Side-chain substitutions in a minibinder against a DUF4412 protein

The starting design was a 69-residue minibinder with two helices, modelled against a DUF4412 domain-containing protein from Dehalococcoidia. Its first helix lay across the target's strands, the following loop met the target's C-terminal stretch, and its tail rested near the target's N-terminus. Every structure and binding outcome described here was computed, not measured.

Target sequence: MIITNPEGLTLTNTIWFENNKMRSEMVTEGETVITLTNFDTRTVYIYYPSENMAIRATYEPVETALDETEGIEQYNPEIIGTEMLDGKECLVIQYYIEGATTKMWIWKEYGFAIRIEVRDYQGLTVVQYKNISFSDIDDSLFELPAGVEIFDIPGV

Starting binder sequence: FKRNLRKQAKQLGDIIWQYEAFKIVKAKYKKQGRNVKQLKDLTPEQYEAWLKVYAEIKEEGEKEINNFF

The predicted pose of the binder on its target:
């Protein structure tokens, strides 16, 4: 996932999703930060490999990339057309809500958005999903290694 | 959509900011011979110090998130 704000600043992370679990990897200032989320138990671990520790908390559910197209019909979206994006056939839609225009490239085969543009008073924000794979994922990617020190955040 | 991204970033940020504040307070009181490992183990004095540090870190972090999104 790549997020570009109106000033051209970017956030990049790598995301794995399987069986109601998510892993996100981000590198900030040379440090790797790994987020492990279990949507069934509403548990999140923020894992710092360099420190051999993780922060454990509960969190409120948020929409995932798989949920971004749910309920958009209530916004009366306009169908712009069909467009090839990164070799993928996309249904292109647009809607306006709360002072912002949202444009989505929905990958027709799988029904999720691979590009989202939001234009508001701050300018253009772009979200992109690149290097999408449907390969099997090793279950260990969603688990903390043994011996990781845990810091608990009381309920959120 | 954009509001949901901001909300998600702030929720994860809040978890991180609480830990960062704890590290600062832990280091401050370590020279007094106290070595705490969890937030619940703080004395009332240490907890008050943690609240002040957390509020500062949170304010800075929320500004960064608001400016990005």
């Amino acid at each position: 996932m790549i997020i570009t704000n109106p000033e051209g600043l970017t956030l990049t992370n790598t995301i794995w999703f399987e069986n109601n679990k998510m892993r996100s990897e981000m590198v900030t200032e040379g440090e790797t930060v790994i987020t492990l989320t279990n949507f069934d138990t509403r548990t999140v671990y923020i894992y710092y490999p360099s420190e051999n520790m993780a922060i454990r908390a509960t969190y409120e559910p948020v929409e995932t990339a798989l949920d971004e197209t749910e309920g958009i019909e209530q916004y009366n979206p306009e169908i712009i057309g069909t467009e090839m994006l990164d070799g993928k056939e996309c249904l292109v839609i647009q809607y306006y809500i709360e002072g912002a225009t949202t444009k989505m490239w929905i990958w027709k085969e799988y029904g999720f958005a691979i590009r989202i543009e939001v234009r508001d008073y701050q300018g253009l924000t772009v979200v992109q999903y690149k290097n999408i794979s449907f390969s099997d994922i090793d279950d260990s990617l969603f688990e903390l290694p043994a011996g990781v020190e845990i810091f608990d955040i009381p309920g959120v | 959509f954009k509001r949901n991204l901001r909300k998600q970033a702030k929720q994860l940020g809040d978890i991180i900011w609480q830990y960062e504040a704890f590290k600062i307070v832990k280091a401050k009181y370590k020279k007094q011979g106290r070595n705490v490992k969890q937030l619940k183990d703080l004395t009332p004095e240490q907890y008050e110090a943690w609240l002040k540090v957390y509020a500062e870190i949170k304010e800075e972090g929320e500004k960064e998130i608001n400016n990005f999104f």

Each variant was compared with the reference, meaning the best design up to that point. The first changed F to Y at position 1, where the binder's phenylalanine lay against target E68, I116 and V127. This was predicted to weaken binding. The tyrosine kept those neighbours and hydrogen-bonded to E68, but binder F68 lost its backbone hydrogen bond to target N5. A hydroxyl may be a poor fit in this largely nonpolar spot.

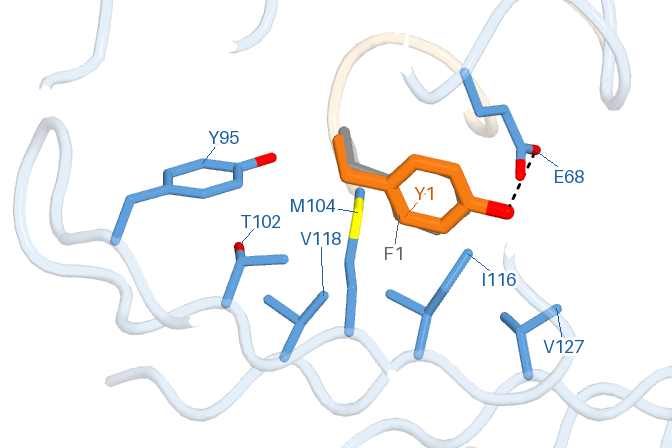
F to Y at position 1 near target E68, I116 and V127, with the old side chain gray, the new one orange and target residues blue. These views use one predicted model apiece and draw its polar contacts as dashes; the discussion ignores those that don't recur across predictions.

Next came Q to N at position 8, I to F at position 15 and K to L at position 23. Q8 had touched target V62, I15 sat on I46, I55 and A57, and K23 grazed E51. The variant was expected to be a stronger binder and became the reference. N8 stayed on V62, L23 made no lasting contact, and F15 gave up I55 while adding V44, Y59 and I153. The ring's wider hydrophobic coverage is a plausible cause, though it was not tested alone.

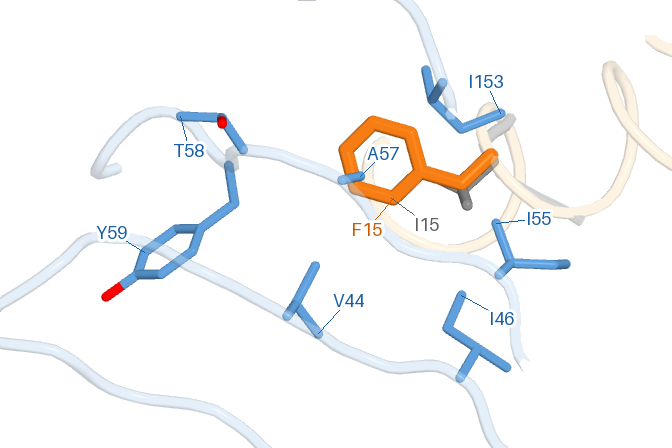
I to F at position 15, with target V44, I46, A57, Y59 and I153.

A single substitution, F to L at position 1, replaced the ring lying against target E68, I116 and V127. It was predicted to strengthen binding and was carried forward. Leucine kept those contacts and also reached V118, perhaps because a nonaromatic chain settles more easily among these aliphatic residues.

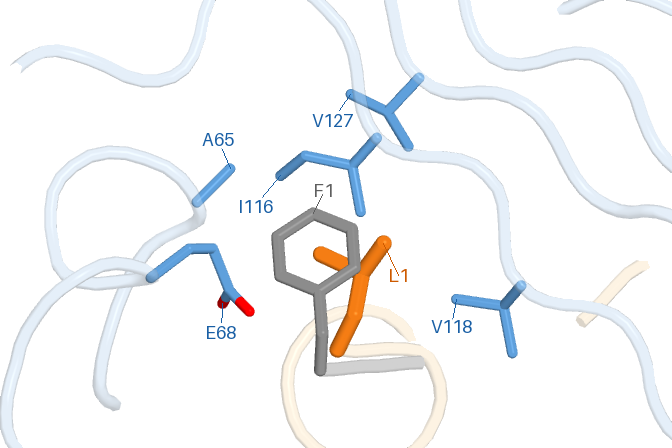
F to L at position 1, beside target E68, I116, V118 and V127.

Another variant combined L to M at position 1, F to M at position 22 and K to S at position 40. L1 occupied the patch around target I116, F22 rested on target F151, and K40 had no regular partner. The prediction was for weaker binding. Both methionines kept their predecessors' contacts, but the binder's loop changed its hold: Q38 lost its hydrogen bonds to the backbone of target I150 and D152, and L39 left F151. A new backbone hydrogen bond from binder K37 to D152 apparently did not compensate.

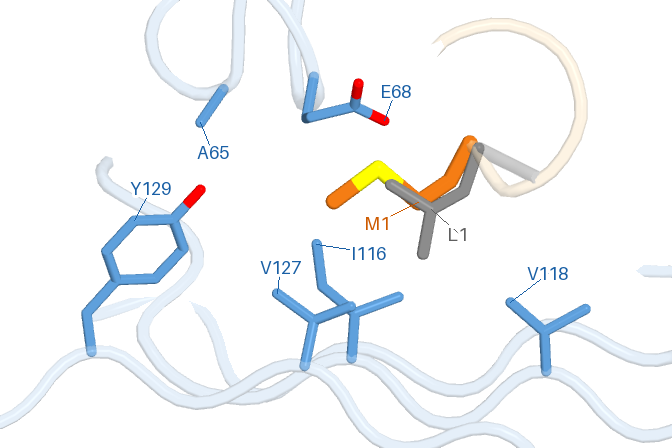
L to M at position 1, with target E68, I116, V118 and V127.

L to A at position 1 was then tried with K to F at position 37 and F to S at position 69. Besides L1's usual patch, this involved K37's glancing contact with target F151 and F69's packing against target I3 and L11. A much weaker binder was expected, and no reliable bound arrangement emerged. Shrinking hydrophobic side chains at both ends may have removed too much anchoring.

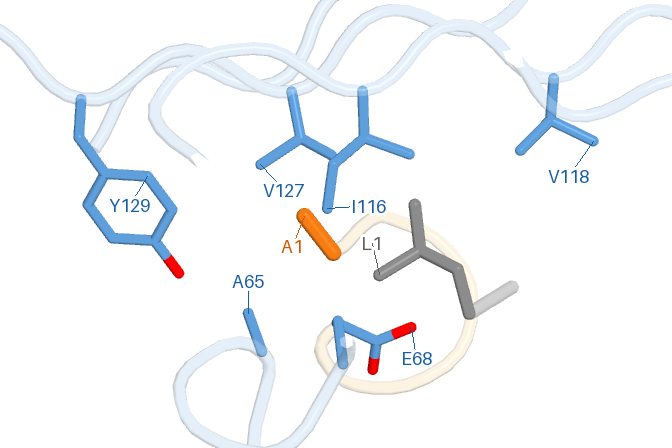
L to A at position 1 near target I116, V118 and V127, with the variant overlaid on the earlier design's pose.

The following variant carried F to M at position 15, Y to Q at position 19 and F to I at position 69. F15 had covered the area around target I46 and A57, Y19 lay on M53, I55 and F151, and F69 touched I3 and L11. Predicted binding fell sharply, and the binder could not be placed with confidence. Losing the central rings probably mattered, but the substitutions cannot be separated.

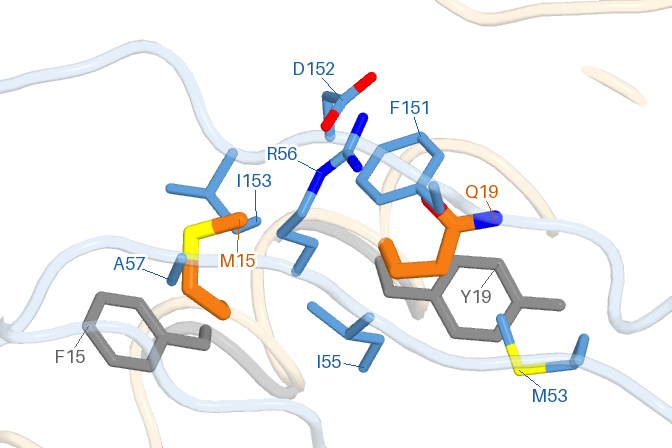
F to M at position 15 and Y to Q at position 19, overlaid on the earlier design's pose, with target M53, I55, A57 and F151.

F to M at position 22 was then made alone, replacing the ring that rested on target F151. It was predicted to weaken binding greatly. Methionine still touched F151, yet binder L39 no longer did, and Q38 traded its backbone hydrogen bonds for simple packing against target D152. The phenylalanine may supply a flat, rigid partner for F151 that also helps seat the neighbouring loop.

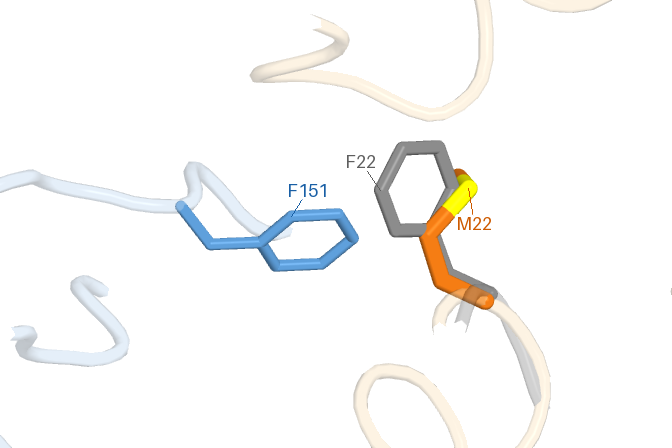
F to M at position 22, next to target F151.

Next were L to M at position 1, Q to R at position 18 and L to G at position 39. L1 sat in its usual patch, Q18 touched target I153, and L39 lay on F151 and P154. This variant was expected to be a weaker binder. M1 kept the same partners, while R18 added target V156 and a hydrogen bond to the P154 backbone. Binder N8, L42 and Y47 also gained contacts, but G39 only skimmed the target. Losing the leucine's packing and loosening the loop may have outweighed those gains.

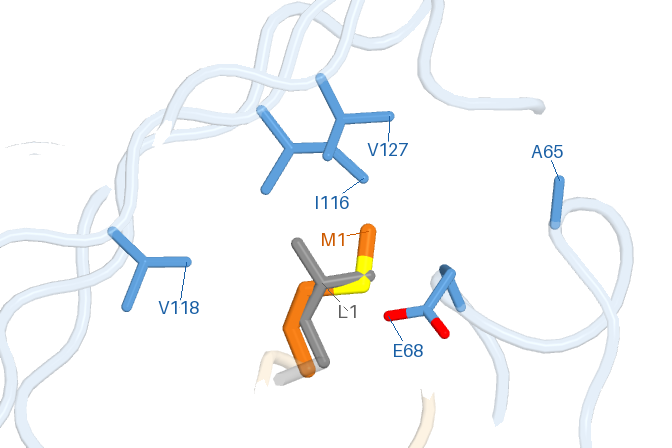
L to M at position 1, among target A65, E68, I116, V118 and V127.

A further variant made L to Y at position 1, Q to L at position 18 and Y to V at position 19. The old residues had touched, respectively, the target's I116 patch, I153, and the surface formed by M53, I55 and F151. Binding was predicted to be far weaker, with no trustworthy pose. Tyrosine at position 1 had already fared poorly, and valine is probably too short to cover what Y19 did.

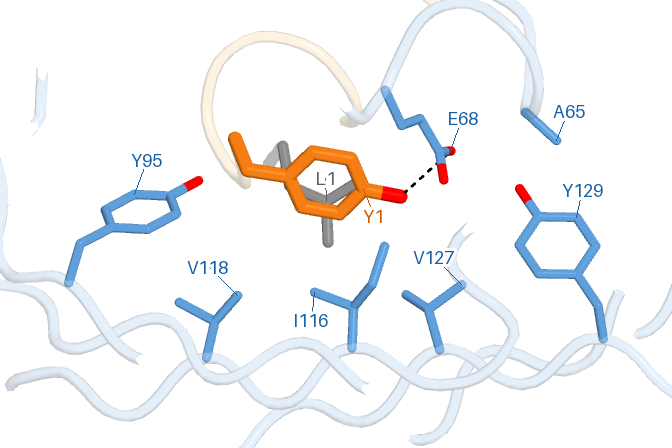
L to Y at position 1, with target E68, I116, V118 and V127.

F to S at position 22 was combined with N to Y at position 67 and F to Y at position 68. F22 had rested on target F151, N67 brushed N5, and F68 nestled among I3, N5, L9, T10 and L11. The result was expected to be a much weaker binder. Y67 packed against target E7 and L9 and hydrogen-bonded to E7, but Y68 retained only L9 and L11. S22 still touched F151, while binder Q38 again lost its backbone hydrogen bonds. Both the tail and the loop seem to have been unsettled.

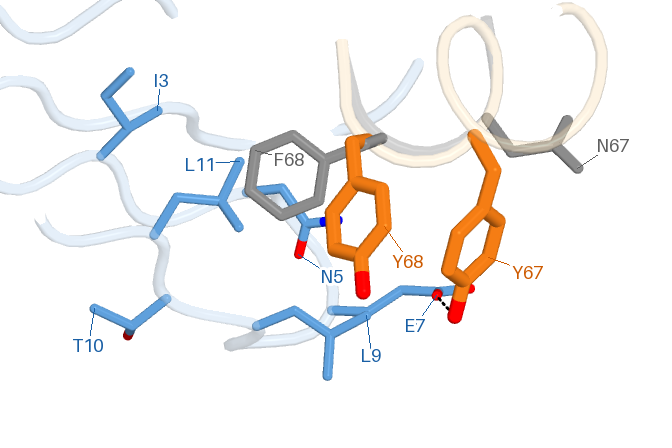
F to Y at position 68 and N to Y at position 67, with target I3, N5, E7, L9 and L11.

Then came L to I at position 1, K to E at position 2 and Q to K at position 18. L1 and Q18 had their usual partners, while K2 packed on target V118 and T125, formed a salt bridge with D120 and hydrogen-bonded to Q122. The set was predicted to weaken binding. I1 lost V118 and V127, and K18 stayed on I153. E2 hydrogen-bonded to T125 but placed a negative charge near D120, so repulsion and poorer packing could both have contributed.

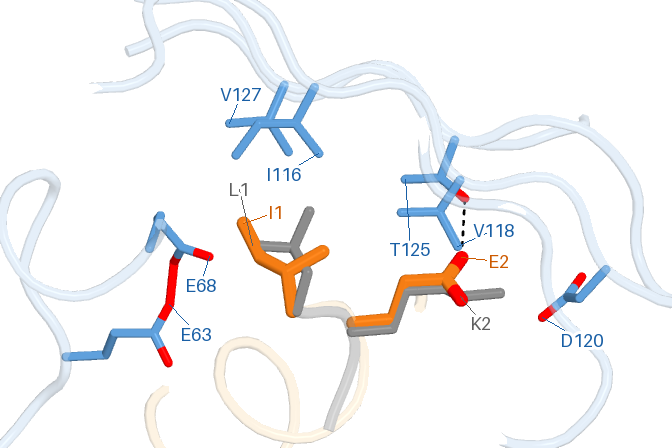
L to I at position 1 and K to E at position 2, with target I116, V118, D120 and T125.

Another variant had L to F at position 1, L to Y at position 5 and Q to I at position 18, whose old side chains touched the target's I116 patch, I3 and I153, respectively. It was expected to bind more weakly. F1 kept all the leucine's partners, Y5 added target M1, and I18 added F151. The contacts do not explain the decline, although it agrees with the earlier preference for leucine over phenylalanine at position 1.

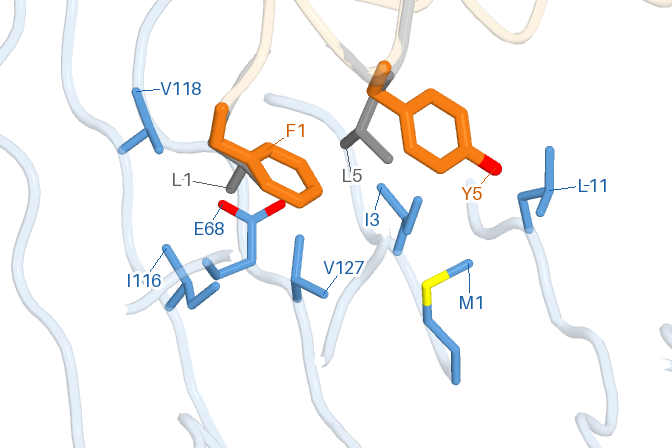
L to F at position 1 and L to Y at position 5, with target M1, I3, I116 and V127.

L to M at position 1 was next paired with K to R at position 26 and L to F at position 42. Of these, only L1 had steadily touched the target, at E68, I116, V118 and V127. Stronger binding was predicted, making this the reference. M1 kept the same partners, and neither R26 nor F42 made a persistent target contact. The contacts leave the gain unexplained, though better packing within the binder is one possibility.

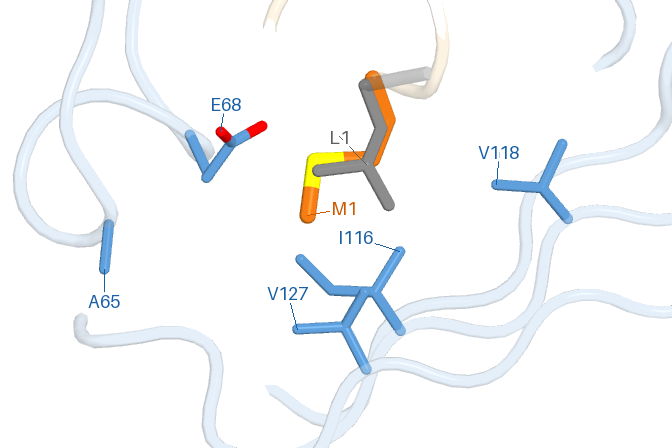
L to M at position 1, against target E68, I116, V118 and V127.

The next substitutions were R to M at position 3, N to E at position 4 and L to W at position 39. R3 had formed a salt bridge with target E98, N4 hydrogen-bonded to E63, and L39 lay on F151 and P154. Together they were predicted to weaken binding. W39 kept the leucine's partners, but M3 lost hold of the target and E4 brought a like charge close to E63. A poorer match to this acidic region is the likely reason.

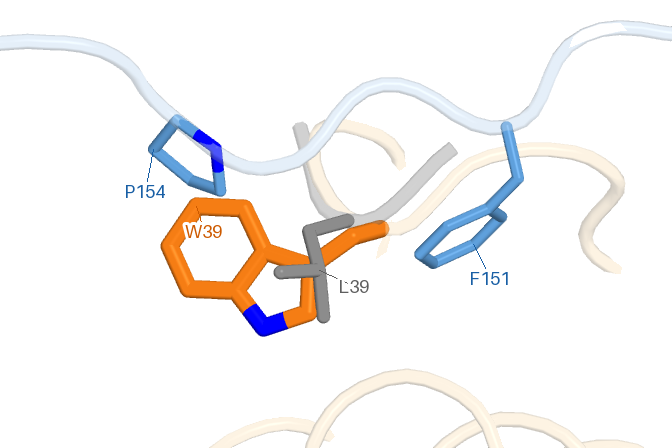
L to W at position 39, with target F151 and P154.

F to M at position 22 was tried on the updated reference, again replacing the ring on target F151. A far weaker binder was expected. Methionine still touched F151, and this time no losses appeared elsewhere. Loop disruption therefore cannot be the whole explanation, and the ring's own fit probably matters.

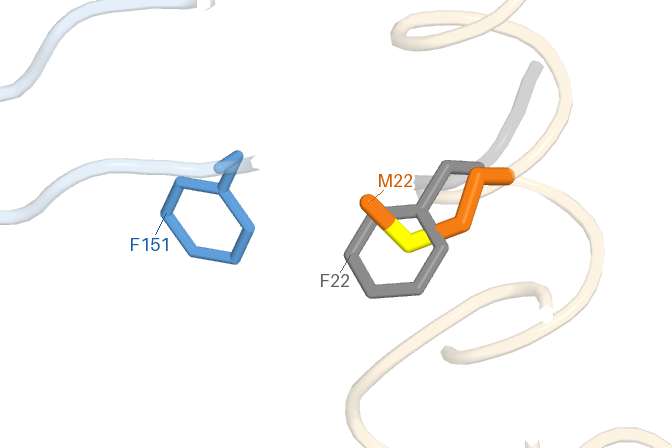
F to M at position 22, beside target F151.

Another variant introduced M to L at position 1, N to Q at position 8 and L to P at position 39. These residues had touched the target's I116 patch, V62, and F151 with P154, respectively. Predicted binding dropped greatly. All those contacts survived, L1 added a backbone hydrogen bond to target E68, and binder W50 reached P154, so the contacts offer no explanation. Proline may have strained the loop, as the other substitutions restored residues from earlier references.

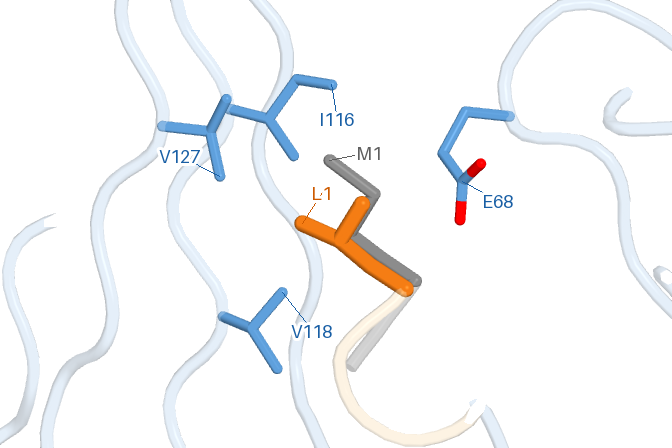
M to L at position 1, with target E68, I116, V118 and V127.

N to S at position 4 was tested with Q to A at position 11 and F to W at position 22. N4 had hydrogen-bonded to target E63, Q11 packed on Y59 and E60 and hydrogen-bonded to the E60 backbone, and F22 rested on F151. This was predicted to weaken binding. W22 stayed on F151, but S4 and A11 only grazed E63 and Y59. The shorter side chains probably could not reach well enough to replace the lost hydrogen bonds.

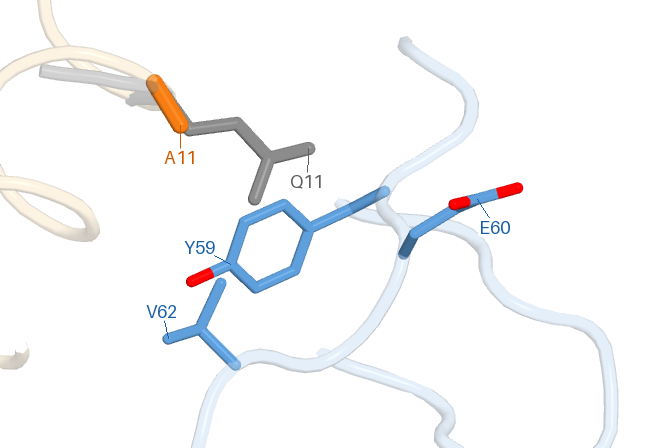
Q to A at position 11, near target Y59, E60 and V62.

The best design overall was the reference containing M1, N8, F15, L23, R26 and F42. It had a confidently modelled interface and was expected to be a much stronger binder than the starting design.

Final binder sequence: MKRNLRKNAKQLGDFIWQYEAFLIVRAKYKKQGRNVKQLKDFTPEQYEAWLKVYAEIKEEGEKEINNFF

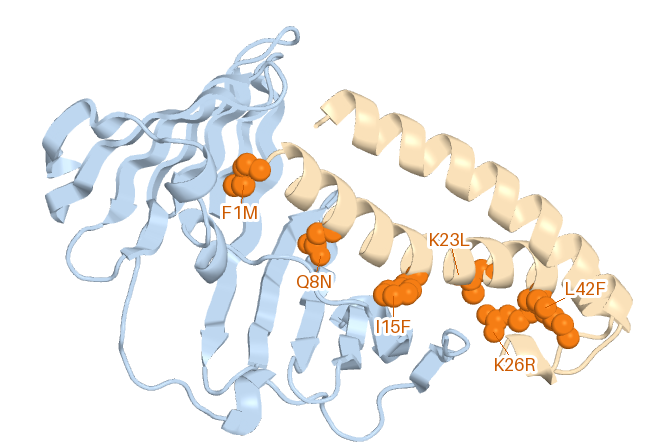
The final complex, with the target pale blue, the binder pale orange and side chains that differ from the start shown as orange spheres.

The predictions favor a binder with an aromatic face on its first helix: F15 over target V44, I46, A57, Y59 and I153, Y19 over M53, I55 and F151, and F22 against F151. The evidence is clearest at position 22, where methionine alone was very costly. At position 1 they favor leucine or methionine against target I116, V118 and V127, and at the other end, F68 and F69 beside the target's N-terminal residues.

Around these anchors, the predictions favor positive K2 and R3 facing target D120 and E98, and hydrogen bonds from N4, Q11 and Q38, though this support comes largely from combined substitutions. They argue against aromatic rings at position 1, acidic residues at positions 2 and 4, smaller replacements for the central rings, and probably glycine or proline in place of L39.